A phenylalanine on a strand of this Rieske domain-containing protein from Sphingopyxis macrogoltabida offers a binder an aromatic landing surface, in a site that mixes leucines and a proline with acidic side chains.

Target sequence: MTERAMSGEESASATWHSVVDCSAVDSGEAYGAEINGQQIVIFHTEEGFFCTGNLCTHGEAMLSDGLLDGCIVECPLHFAQFDVRTGEALSSPAFIPVSSYPTRIVDEKVEILMPS

Starting minibinder, 78 residues: GLFRELLERQEFGAIKMALRRLARQAVRAGISEEEFARRIRRRLREEGLSEYYVRFYTYRASVLWRQALAKYRAALAQ

Predicted starting complex, target first:
Amino acid sequence: MTERAMSGEESASATWHSVVDCSAVDSGEAYGAEINGQQIVIFHTEEGFFCTGNLCTHGEAMLSDGLLDGCIVECPLHFAQFDVRTGEALSSPAFIPVSSYPTRIVDEKVEILMPS
Amino acid sequence: GLFRELLERQEFGAIKMALRRLARQAVRAGISEEEFARRIRRRLREEGLSEYYVRFYTYRASVLWRQALAKYRAALAQ
Repeated sequence: MTERAMSGEESASATWHSVVDCSAVDSGEAYGAEINGQQIVIFHTEEGFFCTGNLCTHGEAMLSDGLLDGCIVECPLHFAQFDVRTGEALSSPAFIPVSSYPTRIVDEKVEILMPS
Repeated sequence: GLFRELLERQEFGAIKMALRRLARQAVRAGISEEEFARRIRRRLREEGLSEYYVRFYTYRASVLWRQALAKYRAALAQ
């Protein structure tokens, strides 16, 4: 169960946040937003919706401006690649991953689980 | 030109949106991926982008063309 990675006293403060209508983000597109002061990006893939931090860990660029191909997003500045499902950096073990947030669909909206 | 100016200002989202719009137009006009890539490559060279950026954005244009075709076909299949 991946849910236990968020367990503990701080998980009691995590809440689901409504971000965007599913219909506003076409397949292959990304939607950047700010929730609780955190820059995040929703990706619409053929496997569903996923959410990561929007700031590329290689430099001052937003992944929402990058190219999404399948579940791989490419940063537009230094072309670092990330798996949008996990936030894992794919270009080199030297690259820092981006944050990943659980997602769900409720009432045709994409929601993310984020600490308050 | 537009792409060179956007690149100089690091307006990466605007570059992606412009390429996406051109790809959608190309798909609707029946222009093949290869012909679209040739048109983008020529335009980027005419605007004076380095060969590094010409190759990079031509590749991205091809990906955006494939995505545009998939959406166009899905809309027709309804």

None of these binders was made or assayed, and every structure and outcome here is a prediction.

The starting binder engaged the target through its second and fourth helices. The second reached the target's Glu29, the Ser64 to Gly66 stretch and the loop at Pro76 and Leu77. The fourth lay across that phenylalanine, Phe79, and across Leu67. Each mutant was compared with the baseline, the best design up to that point. All edits were to the binder.

Phe12→Glu, in the second helix, was computed to be unfavorable. The phenylalanine had rested on the target's Pro76 and Leu77, and the mutant could not be placed reliably. A carboxylate is presumably a poor cover for that nonpolar loop.

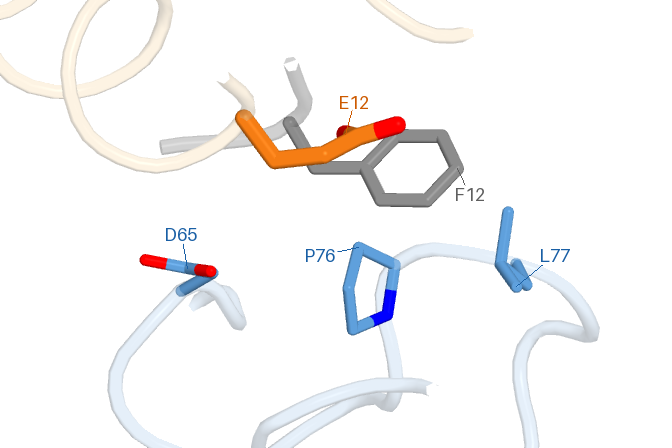
Phe12→Glu beside target Asp65, Pro76 and Leu77, with the old side chain gray, the new one orange and target residues blue. Throughout, dashed lines are the polar contacts of just the one model drawn; the description keeps to bonds found in a majority of the models.

Phe12→Arg with Arg60→Leu was also computed to be unfavorable, and its binding mode was uncertain. Besides charging position 12 again, it removed a fourth-helix arginine that lay against target Leu67 and formed a salt bridge with Glu74. Either loss could have been responsible.

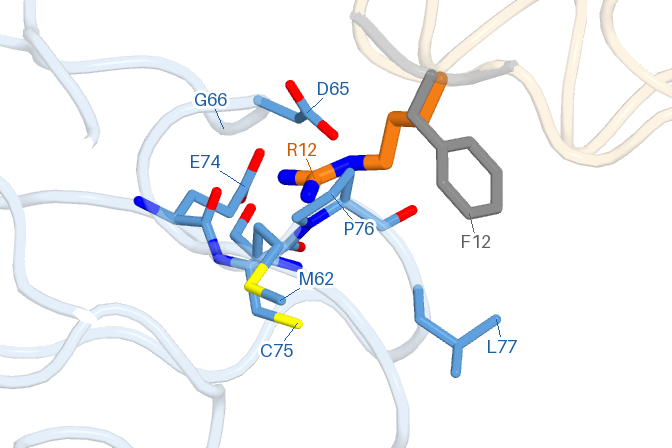
Phe12→Arg, overlaid on the earlier design's pose, near target Asp65, Pro76 and Leu77.

For Lys16→Arg with Gln67→Met, the computed effect was unfavorable. Lys16 had hydrogen-bonded to the target backbone at Ser64 and Gly66, and Gln67 to the backbone at Leu68. Guanidinium may fit the lysine's niche poorly, and methionine lacks glutamine's amide, but no dependable pose emerged to distinguish these explanations.

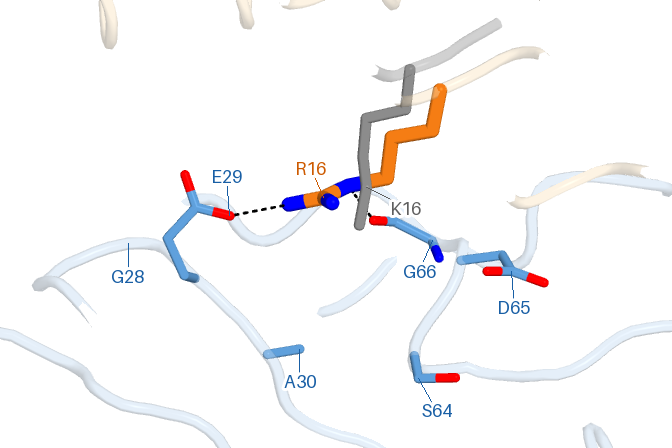
Lys16→Arg near target Ser64, Asp65 and Gly66.

Ala14→Leu and Leu22→Phe together were computed to be unfavorable. Neither second-helix residue had consistently touched the target, so contacts do not explain why the docking became uncertain. The added bulk may have disturbed the binder's own packing.

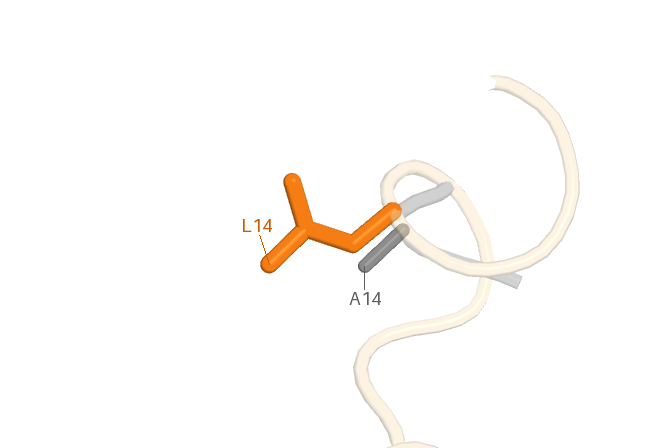
Ala14→Leu, with no target residue close enough to draw.

Leu64→Ala was computed to be unfavorable as well. This fourth-helix leucine had sat against the target's Leu67, and without it the complex had no well-defined arrangement. A methyl group was probably too short to maintain that hydrophobic contact.

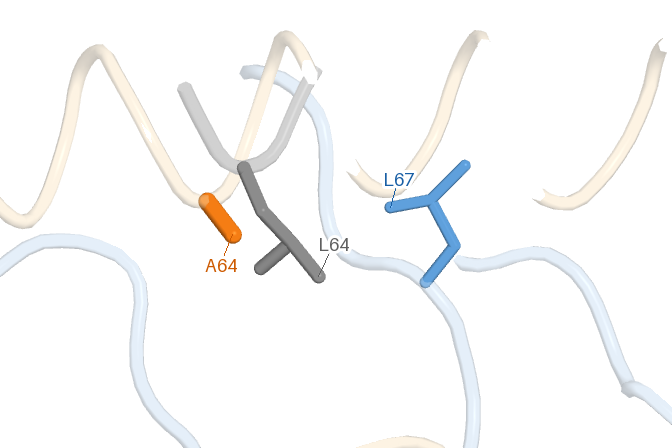
Leu64→Ala opposite target Leu67.

The calculation found Arg20→His unfavorable. From the second helix, Arg20 had leaned on the target's Glu29, whereas the mutant had no trustworthy placement. Histidine, shorter and mostly neutral, likely made a poorer neighbor for the acid.

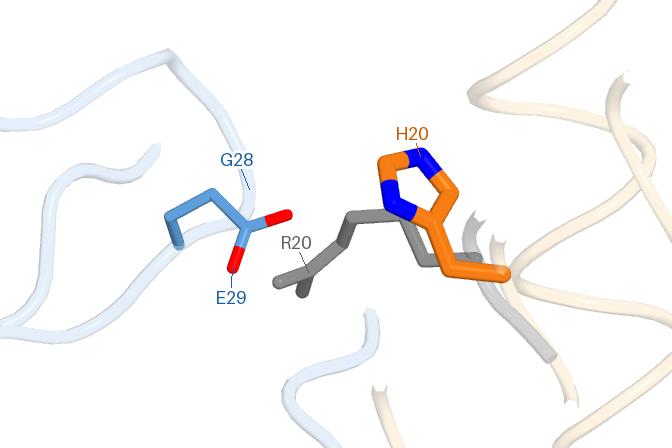
Arg20→His near target Gly28 and Glu29.

Phe56→Arg was computed to be favorable and became the baseline. Both the old and new side chains packed from the fourth helix onto target Phe79. Arginine can lay its flat guanidinium on an aromatic ring, and it also brought positive charge near Glu74, which may explain the gain.

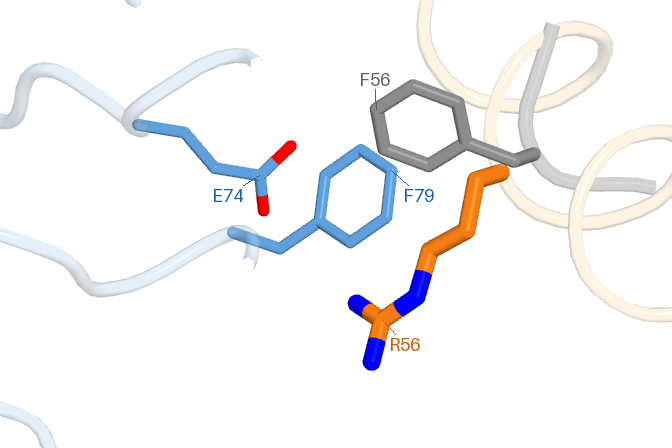
Phe56→Arg with target Glu74 and Phe79.

Tyr59→Ala with Arg60→Glu was computed to be strongly unfavorable. In the new baseline, both original residues touched target Leu67, while Arg60 also met Phe79, paired with Glu74 and hydrogen-bonded to the backbone of Glu74 and Cys75. The mutant's position could not be established. Removing a ring while setting an acid opposite Glu74 plausibly cost both packing and charge complementarity.

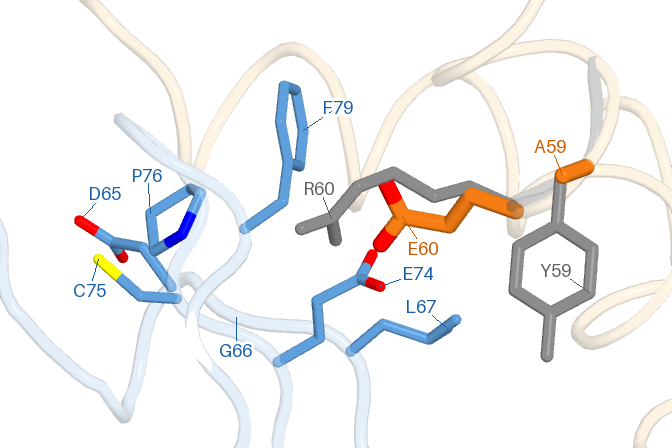
Arg60→Glu and Tyr59→Ala, overlaid on the earlier design's pose, near target Leu67, Glu74 and Phe79.

Arg60→His with Gln67→His was computed to be strongly favorable, and both edits were carried forward. His60 kept the packing on target Leu67 and Phe79 and replaced the Glu74 salt bridge with a hydrogen bond. His67 settled against Gly28, giving up the bond to the Leu68 backbone.

Elsewhere, the binder's Tyr57 gained a hydrogen bond to the Pro76 backbone and contact with Phe79, and its Lys71 left Ser27 and Glu29 to pair with Asp26. The compact rings may have let the fourth helix seat better, though neither histidine could be credited alone.

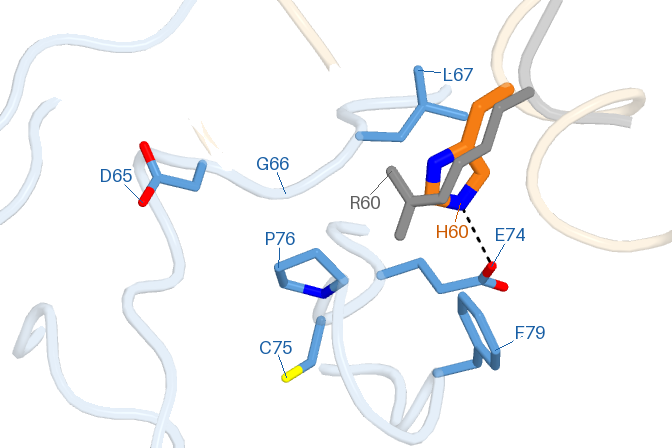
Arg60→His among target Leu67, Glu74, Cys75 and Phe79.

Arg55→Met was computed to be essentially neutral and was not kept. Neither side chain at this fourth-helix position held a lasting contact with the target. The binder's Tyr52 picked up a hydrogen bond to the His78 backbone, without evident benefit.

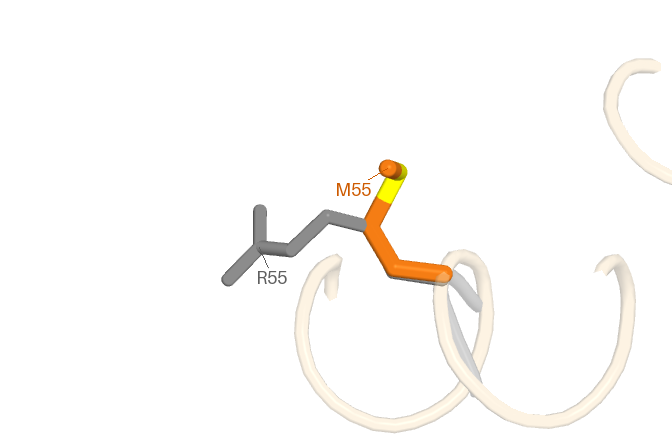
Arg55→Met, with no target residue near enough to show.

The pairing of Arg24→Lys and Lys71→Glu was computed to be unfavorable. Arg24, in the second helix, had formed a salt bridge with target Glu29 that lysine did not sustain. Glu71 turned the attraction to Asp26 into a close approach of like charges. Both changes probably weakened the predicted hold on this acidic edge.

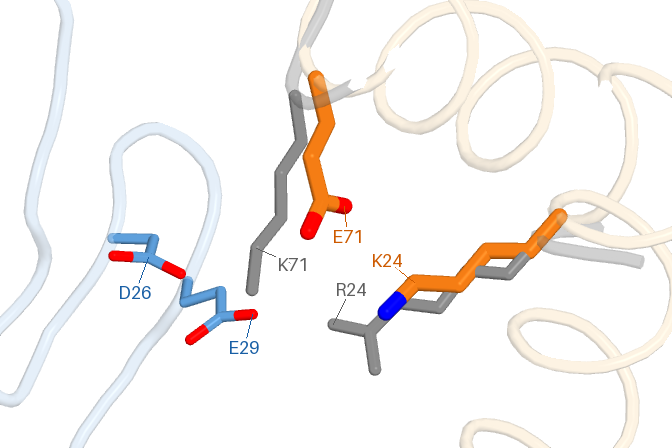
Lys71→Glu and Arg24→Lys facing target Asp26 and Glu29.

Tyr59→Gln with Lys71→Arg came out of the calculation as unfavorable. Tyr59 had covered target Leu67 and hydrogen-bonded to Asp69, and glutamine did neither. Since Arg71 preserved the salt bridge to Asp26, the missing tyrosine was the likelier cause.

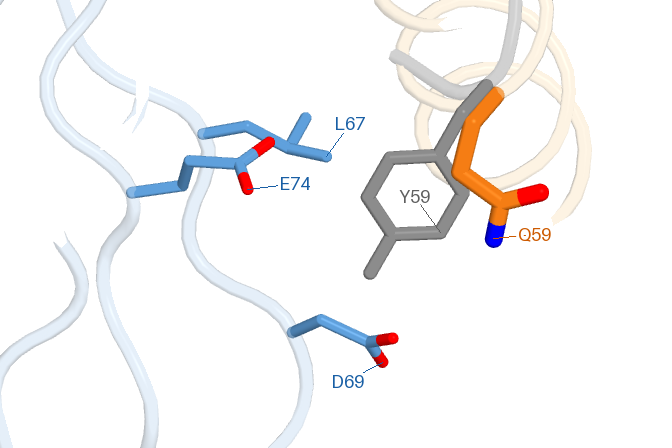
Tyr59→Gln near target Leu67, Asp69 and Glu74.

Glu8→Gln with Tyr52→Met was computed to be favorable, and the pair entered the baseline. Position 8, in the first helix, stayed off the interface, while Met52 took over the tyrosine's packing on target Phe79. The binder's Tyr53 gained a hydrogen bond to the Leu77 backbone, and His60 lost contact with Phe79. A flexible methionine may have eased the fit, although removing a negative charge could also have helped against this acidic site.

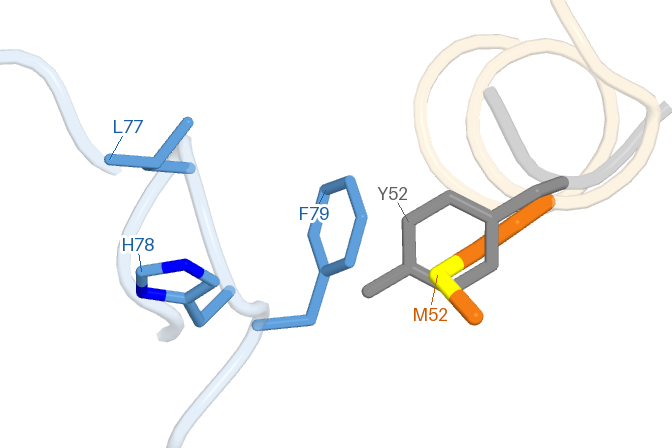
Tyr52→Met beside target Leu77, His78 and Phe79.

For Arg56→His with His67→Arg, the computed result was strongly unfavorable. Arg56 by then formed a salt bridge with target Glu74, which His56 reduced to a hydrogen bond and packing while still touching Phe79. Arg67 stayed on Gly28 and added bonds to the Gly28 and Leu68 backbone. However, the binder's Tyr57 lost Pro76 and Phe79, and Tyr59 no longer packed on Asp69. The new bonds apparently could not offset the lost salt bridge and tyrosine contacts.

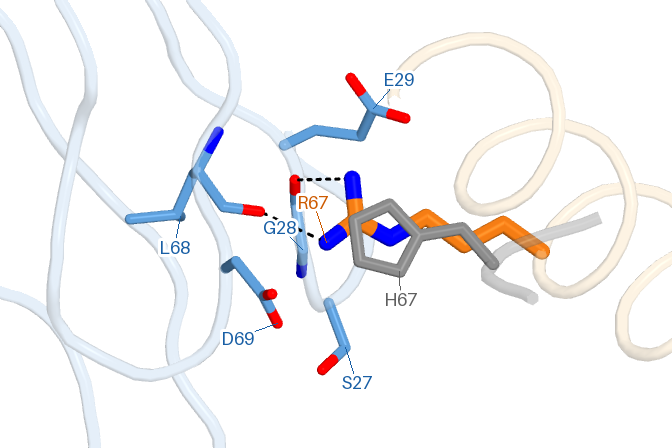
His67→Arg near target Gly28, Glu29 and Leu68.

Gln10→Gly with Gly13→Asp was likewise computed to be strongly unfavorable. Gln10, in a loop, had only grazed target Leu77, and glycine lost that contact. Gly13, in the second helix, had just brushed Asp65, and the new aspartate pressed against it. Repulsion at close quarters seems the likeliest explanation, though the loop glycine may have contributed.

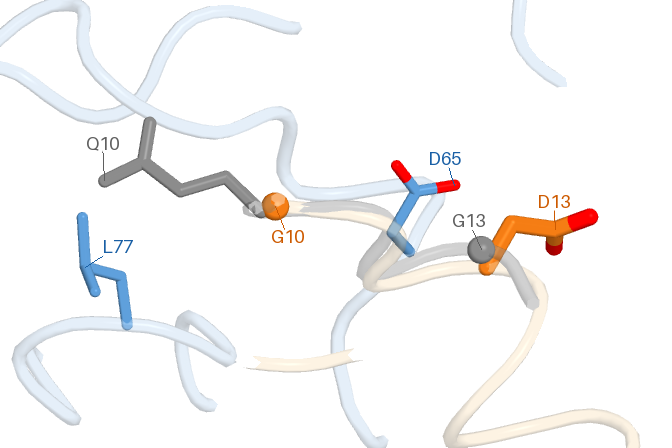
Gly13→Asp and Gln10→Gly near target Asp65 and Leu77.

Tyr53→His made no appreciable computed difference, and the tyrosine stayed. Histidine kept the packing on target Phe79 but dropped the hydrogen bond to the Leu77 backbone, suggesting that this bond mattered little so long as a ring remained.

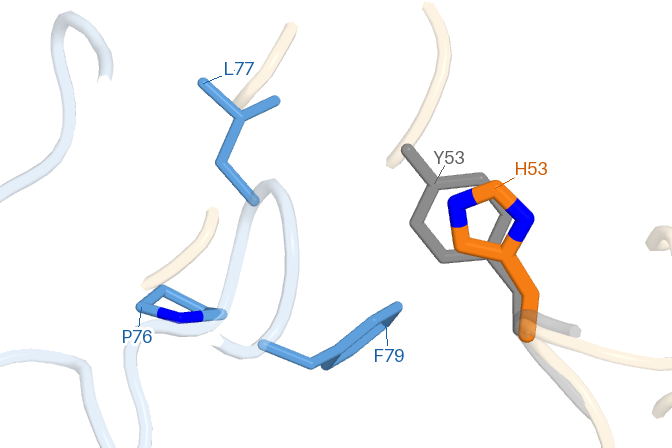
Tyr53→His beside target Pro76, Leu77 and Phe79.

The best design overall carried Glu8→Gln, Tyr52→Met, Phe56→Arg, Arg60→His and Gln67→His. It was computed to be far more favorable than the starting binder, with a confidently modelled interface.

Final sequence: GLFRELLQRQEFGAIKMALRRLARQAVRAGISEEEFARRIRRRLREEGLSEMYVRRYTYHASVLWRHALAKYRAALAQ

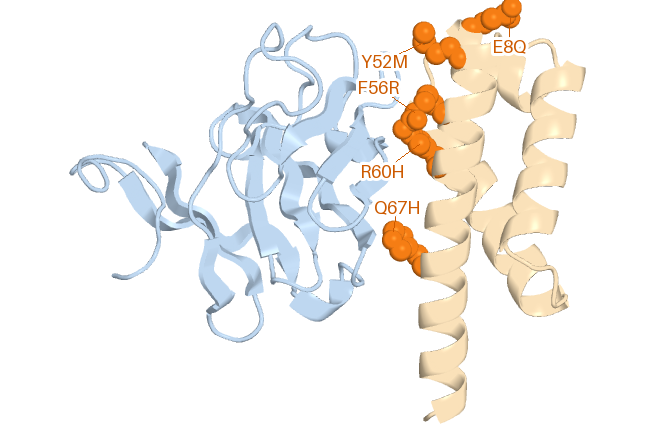
The whole final complex, with the target pale blue, the binder pale orange and side chains that differ from the start as orange spheres.

Taken together, the predictions favored a binder that covered the target's nonpolar patches and met its acids with cations or hydrogen-bond donors. Around target Phe79, that meant methionine at binder position 52, a ring at 53, tyrosine at 57 and an arginine at 56 that also reached Glu74. Over target Leu67, it meant Tyr59, His60, Val63 and a full-sized hydrophobe at 64. The histidines at 60 and 67, the latter against Gly28, were supported as a pair.

On the binder's second helix, the predictions favored Phe12 on the Pro76 and Leu77 loop, Lys16 at the Ser64 and Gly66 backbone, and arginines at 20 and 24 toward Glu29. At the far end of the fourth helix, they favored a positive residue at 71 for Asp26. They argued against charge at 12, smaller side chains at 59 or 64, and acids at 13, 60 or 71, where the target already presented its own, although much of that evidence came from paired edits.